Mutations in a minibinder against a Clp R domain-containing protein

The binder covers a largely hydrophobic surface on a Clp R domain-containing protein from Candidatus Andersenbacteria, formed by several helices and their connecting loops and edged with polar side chains. The 69-residue binder lays its first helix across this surface, while its second meets a neighboring methionine-bearing patch. All structures and effects on binding are model predictions, untested by experiment.

Target sequence: MFSFWKKEKKTNKSESPKSSSSSTSLSWDQSAVKALAQAVSQAPVPSMMKQRVKQELSNAAEEAARKAGKTTVTAQHLMAGILSRLPENMRKKVEEAAKQGPKGLKKLQEELK

Starting binder sequence: DFHHLSPMGLAAMMTQIVKIRATYLYRKALKKHKERLKELGLEGASKEKKEEVFEEVANEVMDDHFKNN

Co-folded model of the target and the binder:
């Protein structure tokens, strides 16, 4: 009947670290929220991978904001976070292709397919 | 550096970089999936069993990648 109260005491004490604390601990600019959602939605990968990539990039963006001493995540912090999570060999390729703008990066992405 | 980009230009660049990284992870998972099916003798298995194996492999690839960066 009210057994959820007793069970929730055990589970609520944890405040599940999966669901609430890491991705919402800082406020986010609307531009950063929109850019992350758009980028993840357009990734050509299964939805189970999208969920994990989104969470990991959110964490990276918040880390970048915290290192800058900020309480709000901006689009620049999100970009810094995205770049910080690239393997070195991939980052070099991305930086070289990016000199040609988004079209250069699109070409690089096609080569990876 | 990307500090001089307009908000729209920055969003477009981020989108492409995220797509590149996600595609890289997905290709690693697909390659490892084929190898794992062969090792387990499951190349002729049902679609559902192959998908179960893929989810395990994809999580392994992502765990490896996220742990290191």
């Amino acid at each position: 009947m009210f057994s959820f109260w007793k069970k929730e005491k055990k589970t609520n004490k944890s405040e599940s670290p999966k669901s609430s604390s890491s991705s919402t601990s800082l406020s986010w600019d609307q531009s950063a929220v929109k850019a992350l959602a758009q980028a993840v939605s357009q990734a050509p990968v299964p939805s189970m991978m999208k969920q994990r990539v989104k969470q990991e990039l959110s964490n990276a963006a918040e880390e970048a904001a915290r290192k800058a001493g900020k309480t709000t995540v901006t689009a620049q912090h999100l970009m810094a976070g995205i770049l910080s999570r690239l393997p070195e060999n991939m980052r070099k390729k991305v930086e070289e292709a990016a000199k040609q703008g988004p079209k250069g990066l699109k070409k690089l992405q096609e080569e990876l397919k | 550096d990307f500090h001089h980009l307009s908000p729209m230009g920055l969003a477009a660049m981020m989108t492409q970089i995220v797509k590149i990284r996600a595609t890289y992870l997905y290709r690693k998972a697909l390659k490892k999936h084929k190898e794992r099916l062969k090792e387990l003798g499951l190349e002729g298995a049902s679609k559902e069993k192959k998908e179960e194996v893929f989810e395990e492999v994809a999580n392994e690839v992502m765990d490896d990648h996220f742990k290191n960066n």

Mutations always refer to the binder. Each variant is compared with the template, the best design so far, which is initially the starting sequence.

Thr15Leu + Gln16Met, in the first helix, is predicted to impair binding. Leu15 adds target Gln38 to its predecessor's contacts with Ala39 and Gln42, while Met16 exchanges target Lys106 for Gln109. This partly polar edge may offer little reward for hydrophobic side chains.

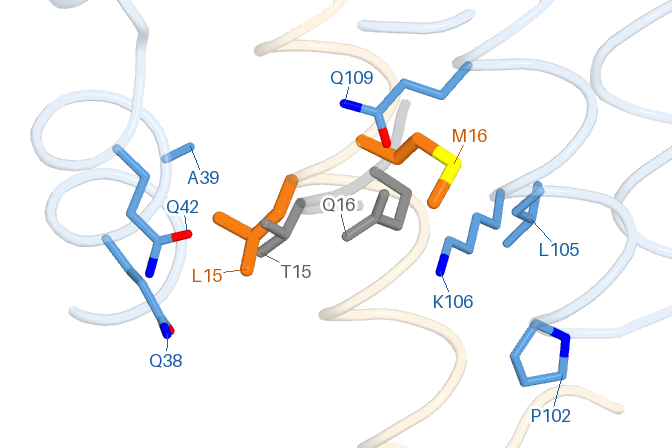
Thr15Leu + Gln16Met near target Gln38, Gln42, Leu105 and Gln109, with old side chains gray, new ones orange and target residues blue. Here and below, any dashes link polar atoms that lie close in one sampled model; the text follows the consensus of the predictions, so the two can differ.

With Ala58Gln + Phe66Gln, in the second helix, predicted affinity is lower. Position 58 keeps target Met49 but loses Met48. The Phe66 ring lies against target Arg52, Val53 and Glu56, whereas glutamine only grazes Glu56 and Arg85. Both mutations probably sacrifice nonpolar packing.

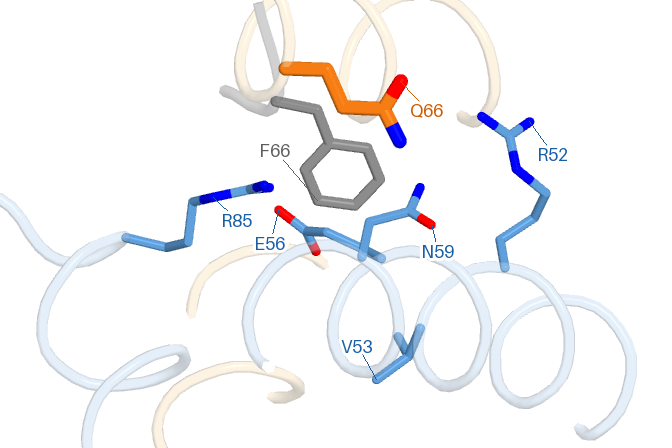
Phe66Gln beside target Arg52, Val53, Glu56 and Arg85.

Asp63Gln + Asn69Leu leaves predicted binding unchanged. Neutral Gln63 gives up the salt bridge to target Arg52, and the terminal leucine rests against target Arg85 as asparagine does. The salt bridge appears dispensable, unless the leucine compensates.

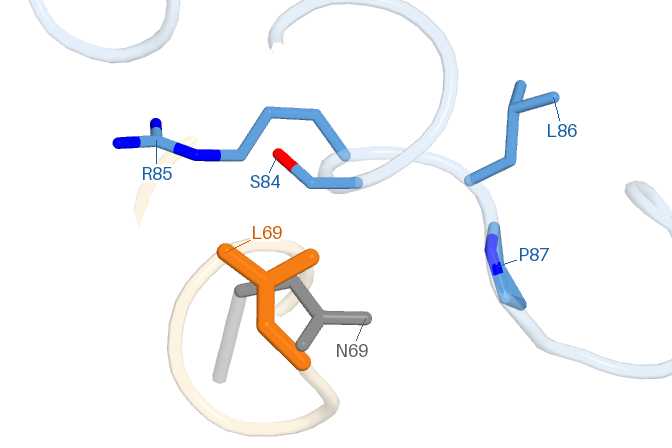
Asn69Leu near target Arg85 and Pro87.

Predicted affinity decreases with Leu10Ile + Thr23Ser. Leu10 spans target Ala75, Gln76 and Met79, but isoleucine, which branches closer to the backbone, retains only Met79. Ser23 loses threonine's hydrogen bond to target Gln109 and its contact with Leu112. Either loss could be responsible.

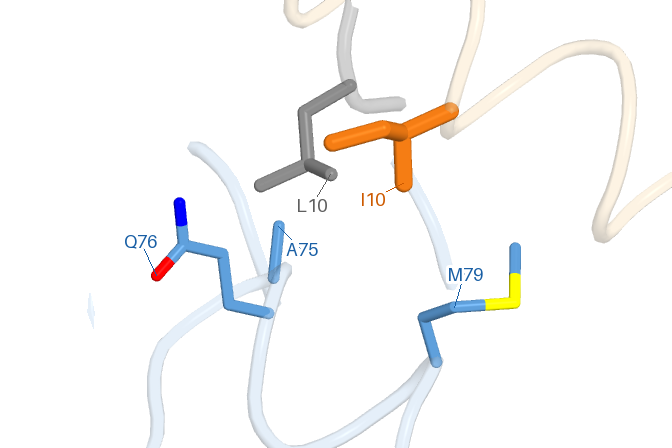
Leu10Ile beside target Ala75, Gln76 and Met79.

His3Glu + Thr15Ile is predicted to impair binding. His3, in the opening loop, only brushes target Gln76, and glutamate finds no stable partner. Ile15 reaches target Gln38, Ala39 and Gln42, as leucine does, again hinting that a larger hydrophobe is unhelpful here.

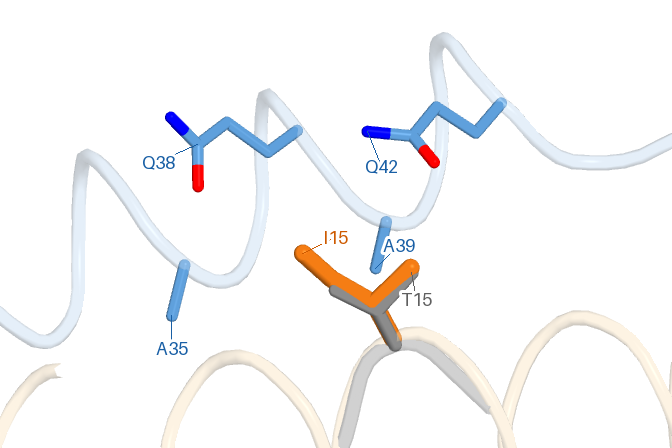
Thr15Ile among target Ala35, Gln38, Ala39 and Gln42.

Ala11Arg + Lys49Glu is predicted to improve binding and becomes the template. Ala11 scarcely reaches target Ala35, whereas the long arginine lies along Lys34, Ala35 and Gln38 and hydrogen-bonds to Gln38. Binder Thr15 also gains a bond to that glutamine. Position 49 has no stable target contact in either form, so arginine is the likelier, though unisolated, cause.

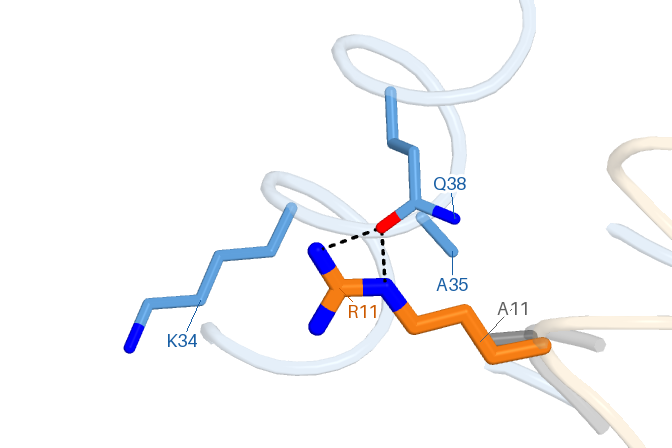
Ala11Arg beside target Lys34, Ala35 and Gln38.

For Thr23Gly + Ala45Leu, predicted binding is unchanged. Glycine forfeits the interactions with target Gln109 and Leu112, and binder loop position 45 stays off the interface. The binder's opening loop gains hydrogen bonds to target Gln76 and Ala98, which may compensate. This tolerance suggests that Leu10Ile accounts for the earlier decline with Thr23Ser.

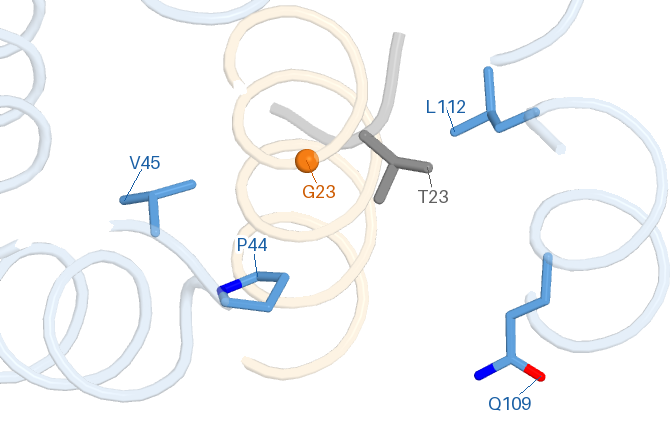
Thr23Gly near target Pro44, Val45, Gln109 and Leu112.

Predicted affinity is much lower with Ala22Phe + Met62Trp. Phe22 extends from target Val45 to Pro44 and Val53, and Trp62 trades target Met48 for Val45. Elsewhere, binder Ile17 loses target Leu86, Ile20 loses Val94, and Arg21 loses its salt bridge to Glu56. Two large rings converging on one valine may displace the first helix.

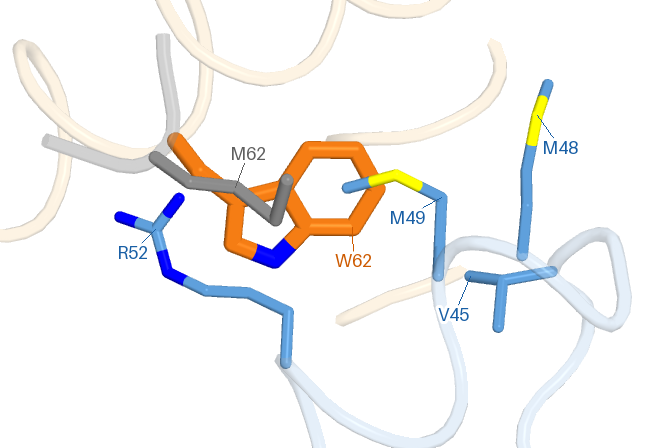
Met62Trp among target Val45, Met48, Met49 and Arg52.

Leu10Gly + Arg11Gln is predicted to impair binding severely. Glycine loses target Ala75 and hardly reaches Met79, and its flexibility may also loosen the helix. Gln11 retains only target Ala35, without the hydrogen bond to Gln38. Two adjacent anchors thus appear to be removed together.

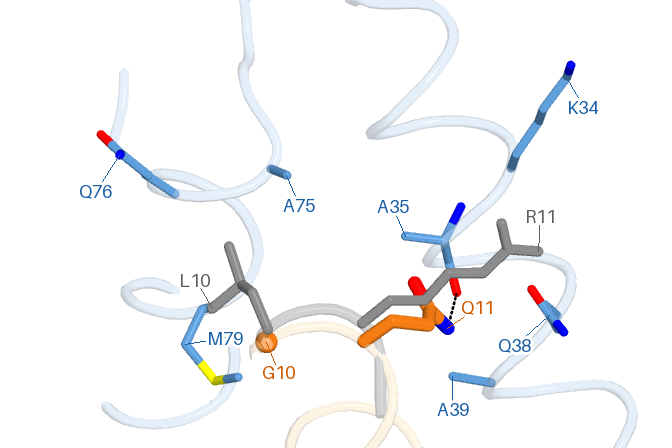
Leu10Gly + Arg11Gln near target Lys34, Ala35, Gln38, Ala75 and Met79.

With Asp1Asn + Leu30Lys, predicted affinity increases, and the variant is the new template. Neither position touches the target steadily, before or after, so direct contacts do not explain the gain. Elsewhere, binder Val18 picks up target Val40, and Arg21 hydrogen-bonds to the backbone of target Ile82 and Ser84.

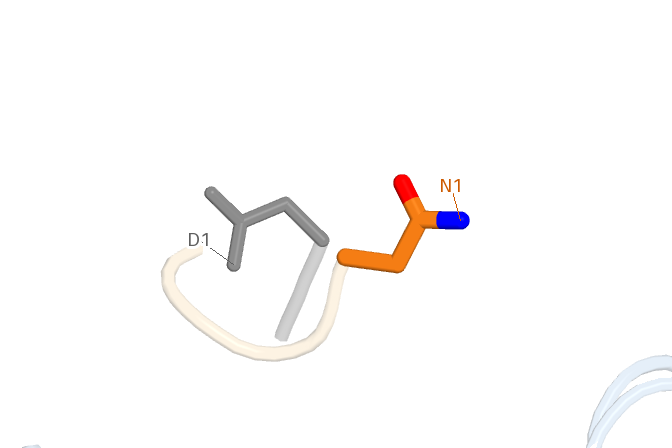
Asp1Asn, with no target residue close enough to be drawn.

Phe2Arg + Asn69Gln has no appreciable effect on predicted binding. Phe2 contacts target Met79, Leu83 and Ala98, and Asn69 contacts target Arg85, while neither replacement holds a partner. These terminal interactions seem to contribute little, perhaps because chain ends are mobile.

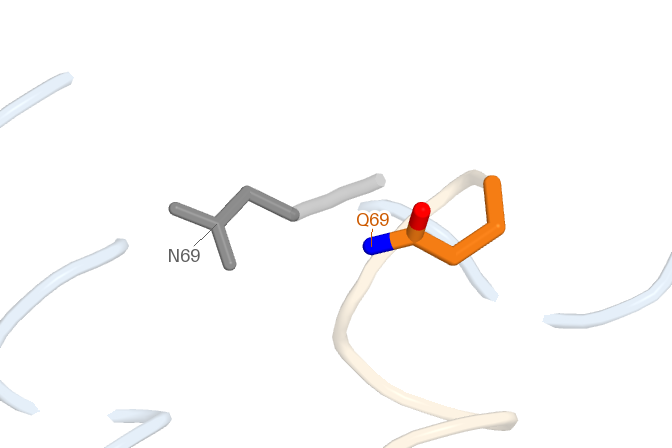
Asn69Gln, with the old binder laid onto the new pose and no target residue near enough to show.

Predicted binding is greatly reduced by Tyr26Asp + Phe54Ala. The two rings, one from each binder helix, cover target Pro46 and Met49, with tyrosine also reaching Val45. Their replacements abandon this patch and instead meet Phe2 and Phe4 at the target's N-terminus. Removing both rings and introducing a charge probably leaves the nonpolar patch poorly covered.

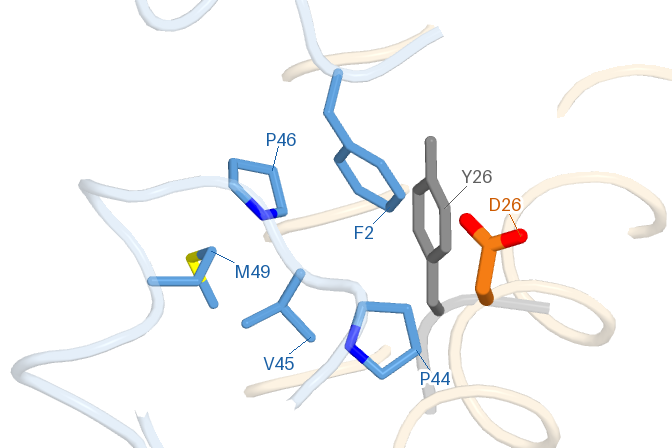
Tyr26Asp with target Phe2, Pro44, Val45, Pro46 and Met49.

Ile20Val + Arg21Gln gives higher predicted affinity and is carried forward as the template. Valine keeps target Leu105, Leu108 and Gln109 but releases Leu112. Glutamine stays against target Leu86 and hydrogen-bonds to the backbone of Arg85 rather than Ile82 and Ser84. A smaller pair with no charge may seat the helix more comfortably, although their contributions cannot be separated.

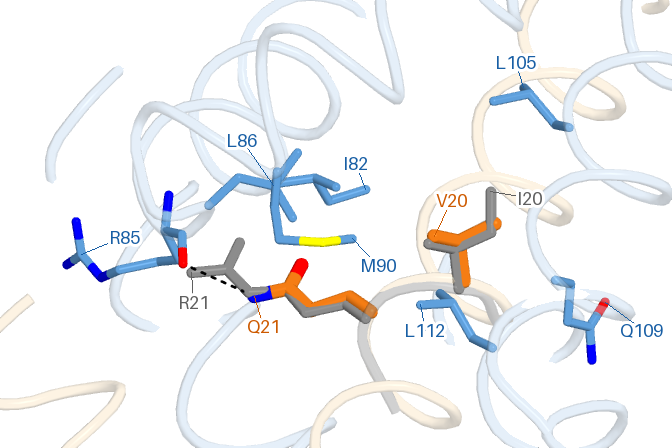
Ile20Val + Arg21Gln among target Ile82, Arg85, Leu86, Leu105 and Leu112.

Leu10Asn + Gln21Asn lowers predicted affinity. Polar Asn10 makes none of leucine's contacts with target Ala75, Gln76 and Met79. The shorter Asn21 keeps target Leu86 but loses the backbone bond to Arg85. Since every variant replacing Leu10 fares worse, that position is the stronger suspect.

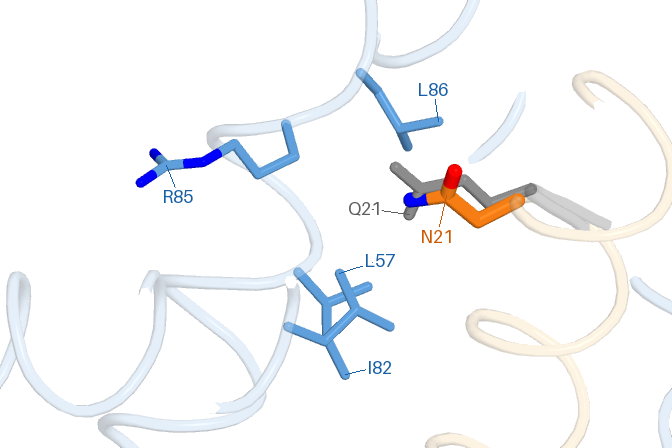
Gln21Asn near target Leu57, Ile82, Arg85 and Leu86.

Predicted binding is essentially unchanged with Leu25Ile + Asn59Gln. Ile25 firms up a marginal contact with target Met49, and the longer Gln59 reaches target Met48 and hydrogen-bonds to Arg52. These added interactions bring no evident gain, possibly because a bond at an exposed edge competes with water.

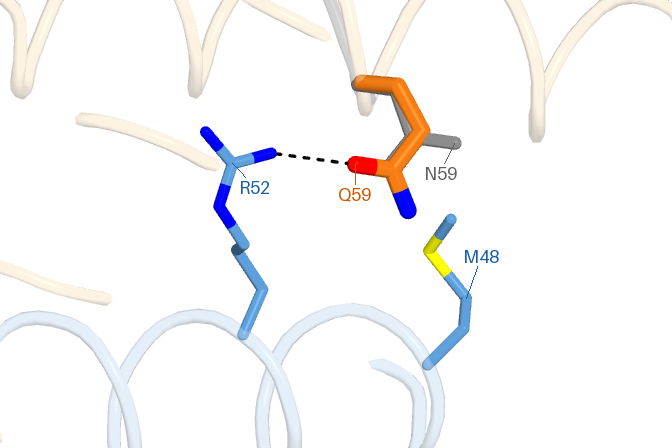
Asn59Gln beside target Met48 and Arg52.

Gln21Met + His65Phe also leaves predicted affinity about level. Both original residues hydrogen-bond to the backbone of target Arg85, and both bonds disappear. In exchange, methionine adds target Leu57 to Leu86, and phenylalanine adds target Met90 to Pro87. Nonpolar contact plausibly offsets the lost bonds.

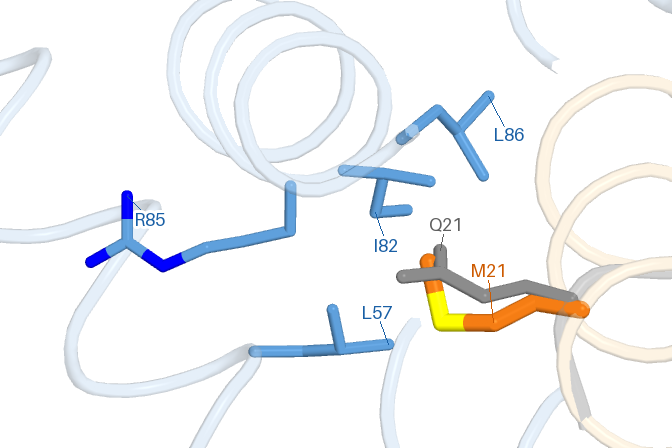
Gln21Met among target Leu57, Ile82, Arg85 and Leu86.

With Tyr26Asn + His65Phe, predicted binding is unchanged. Asn26 loses target Pro46 and Met49 but keeps Val45 and hydrogen-bonds to the backbone of Pro44. Phe65 again meets target Pro87 and Met90. A ring at 26 thus seems optional here, so the earlier large loss may reflect aspartate's charge, the removal of Phe54, or the combined mutations.

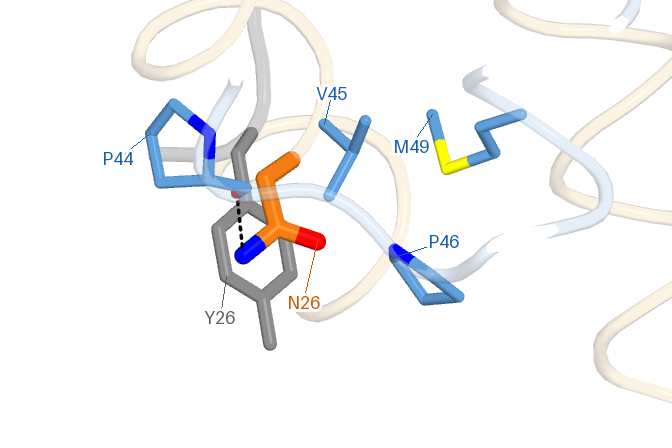
Tyr26Asn beside target Pro44, Val45, Pro46 and Met49.

The best design carries Asp1Asn + Ala11Arg + Ile20Val + Arg21Gln + Leu30Lys + Lys49Glu. Its predicted binding is greatly improved over the start, and its interface is modelled with confidence.

Final binder sequence: NFHHLSPMGLRAMMTQIVKVQATYLYRKAKKKHKERLKELGLEGASKEEKEEVFEEVANEVMDDHFKNN

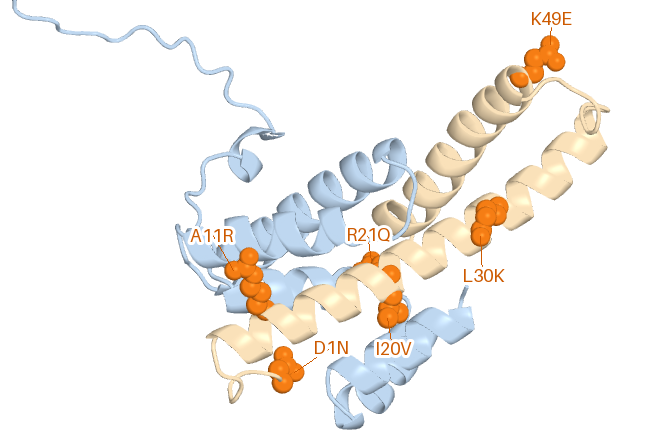
The final complex, with the target pale blue, the binder pale orange and side chains that differ from the start as orange spheres.

The predictions favor a first helix whose hydrophobic face, including Met13, Met14, Ile17 and Val18, covers target Met79, Ile82 and Leu105, although these binder positions are never varied. Leucine at 10, against target Ala75 and Met79, is the best-supported preference, and a long hydrogen-bond donor at 11 appears to suit target Gln38. Valine at 20 works alongside a neutral residue at 21 long enough to reach beyond target Leu86, such as glutamine or methionine. On the second helix, Phe54, Ala58, Met62 and Phe66 supply nonpolar cover from target Pro46 and Met49 to Glu56. The termini and positions 23, 59, 63 and 65 seem more permissive.

With the caveat that all mutations come in pairs, the predictions argue against replacing Leu10, placing larger hydrophobes at 15, crowding rings into 22 and 62, putting glutamines at 58 and 66, or stripping the rings from both 26 and 54.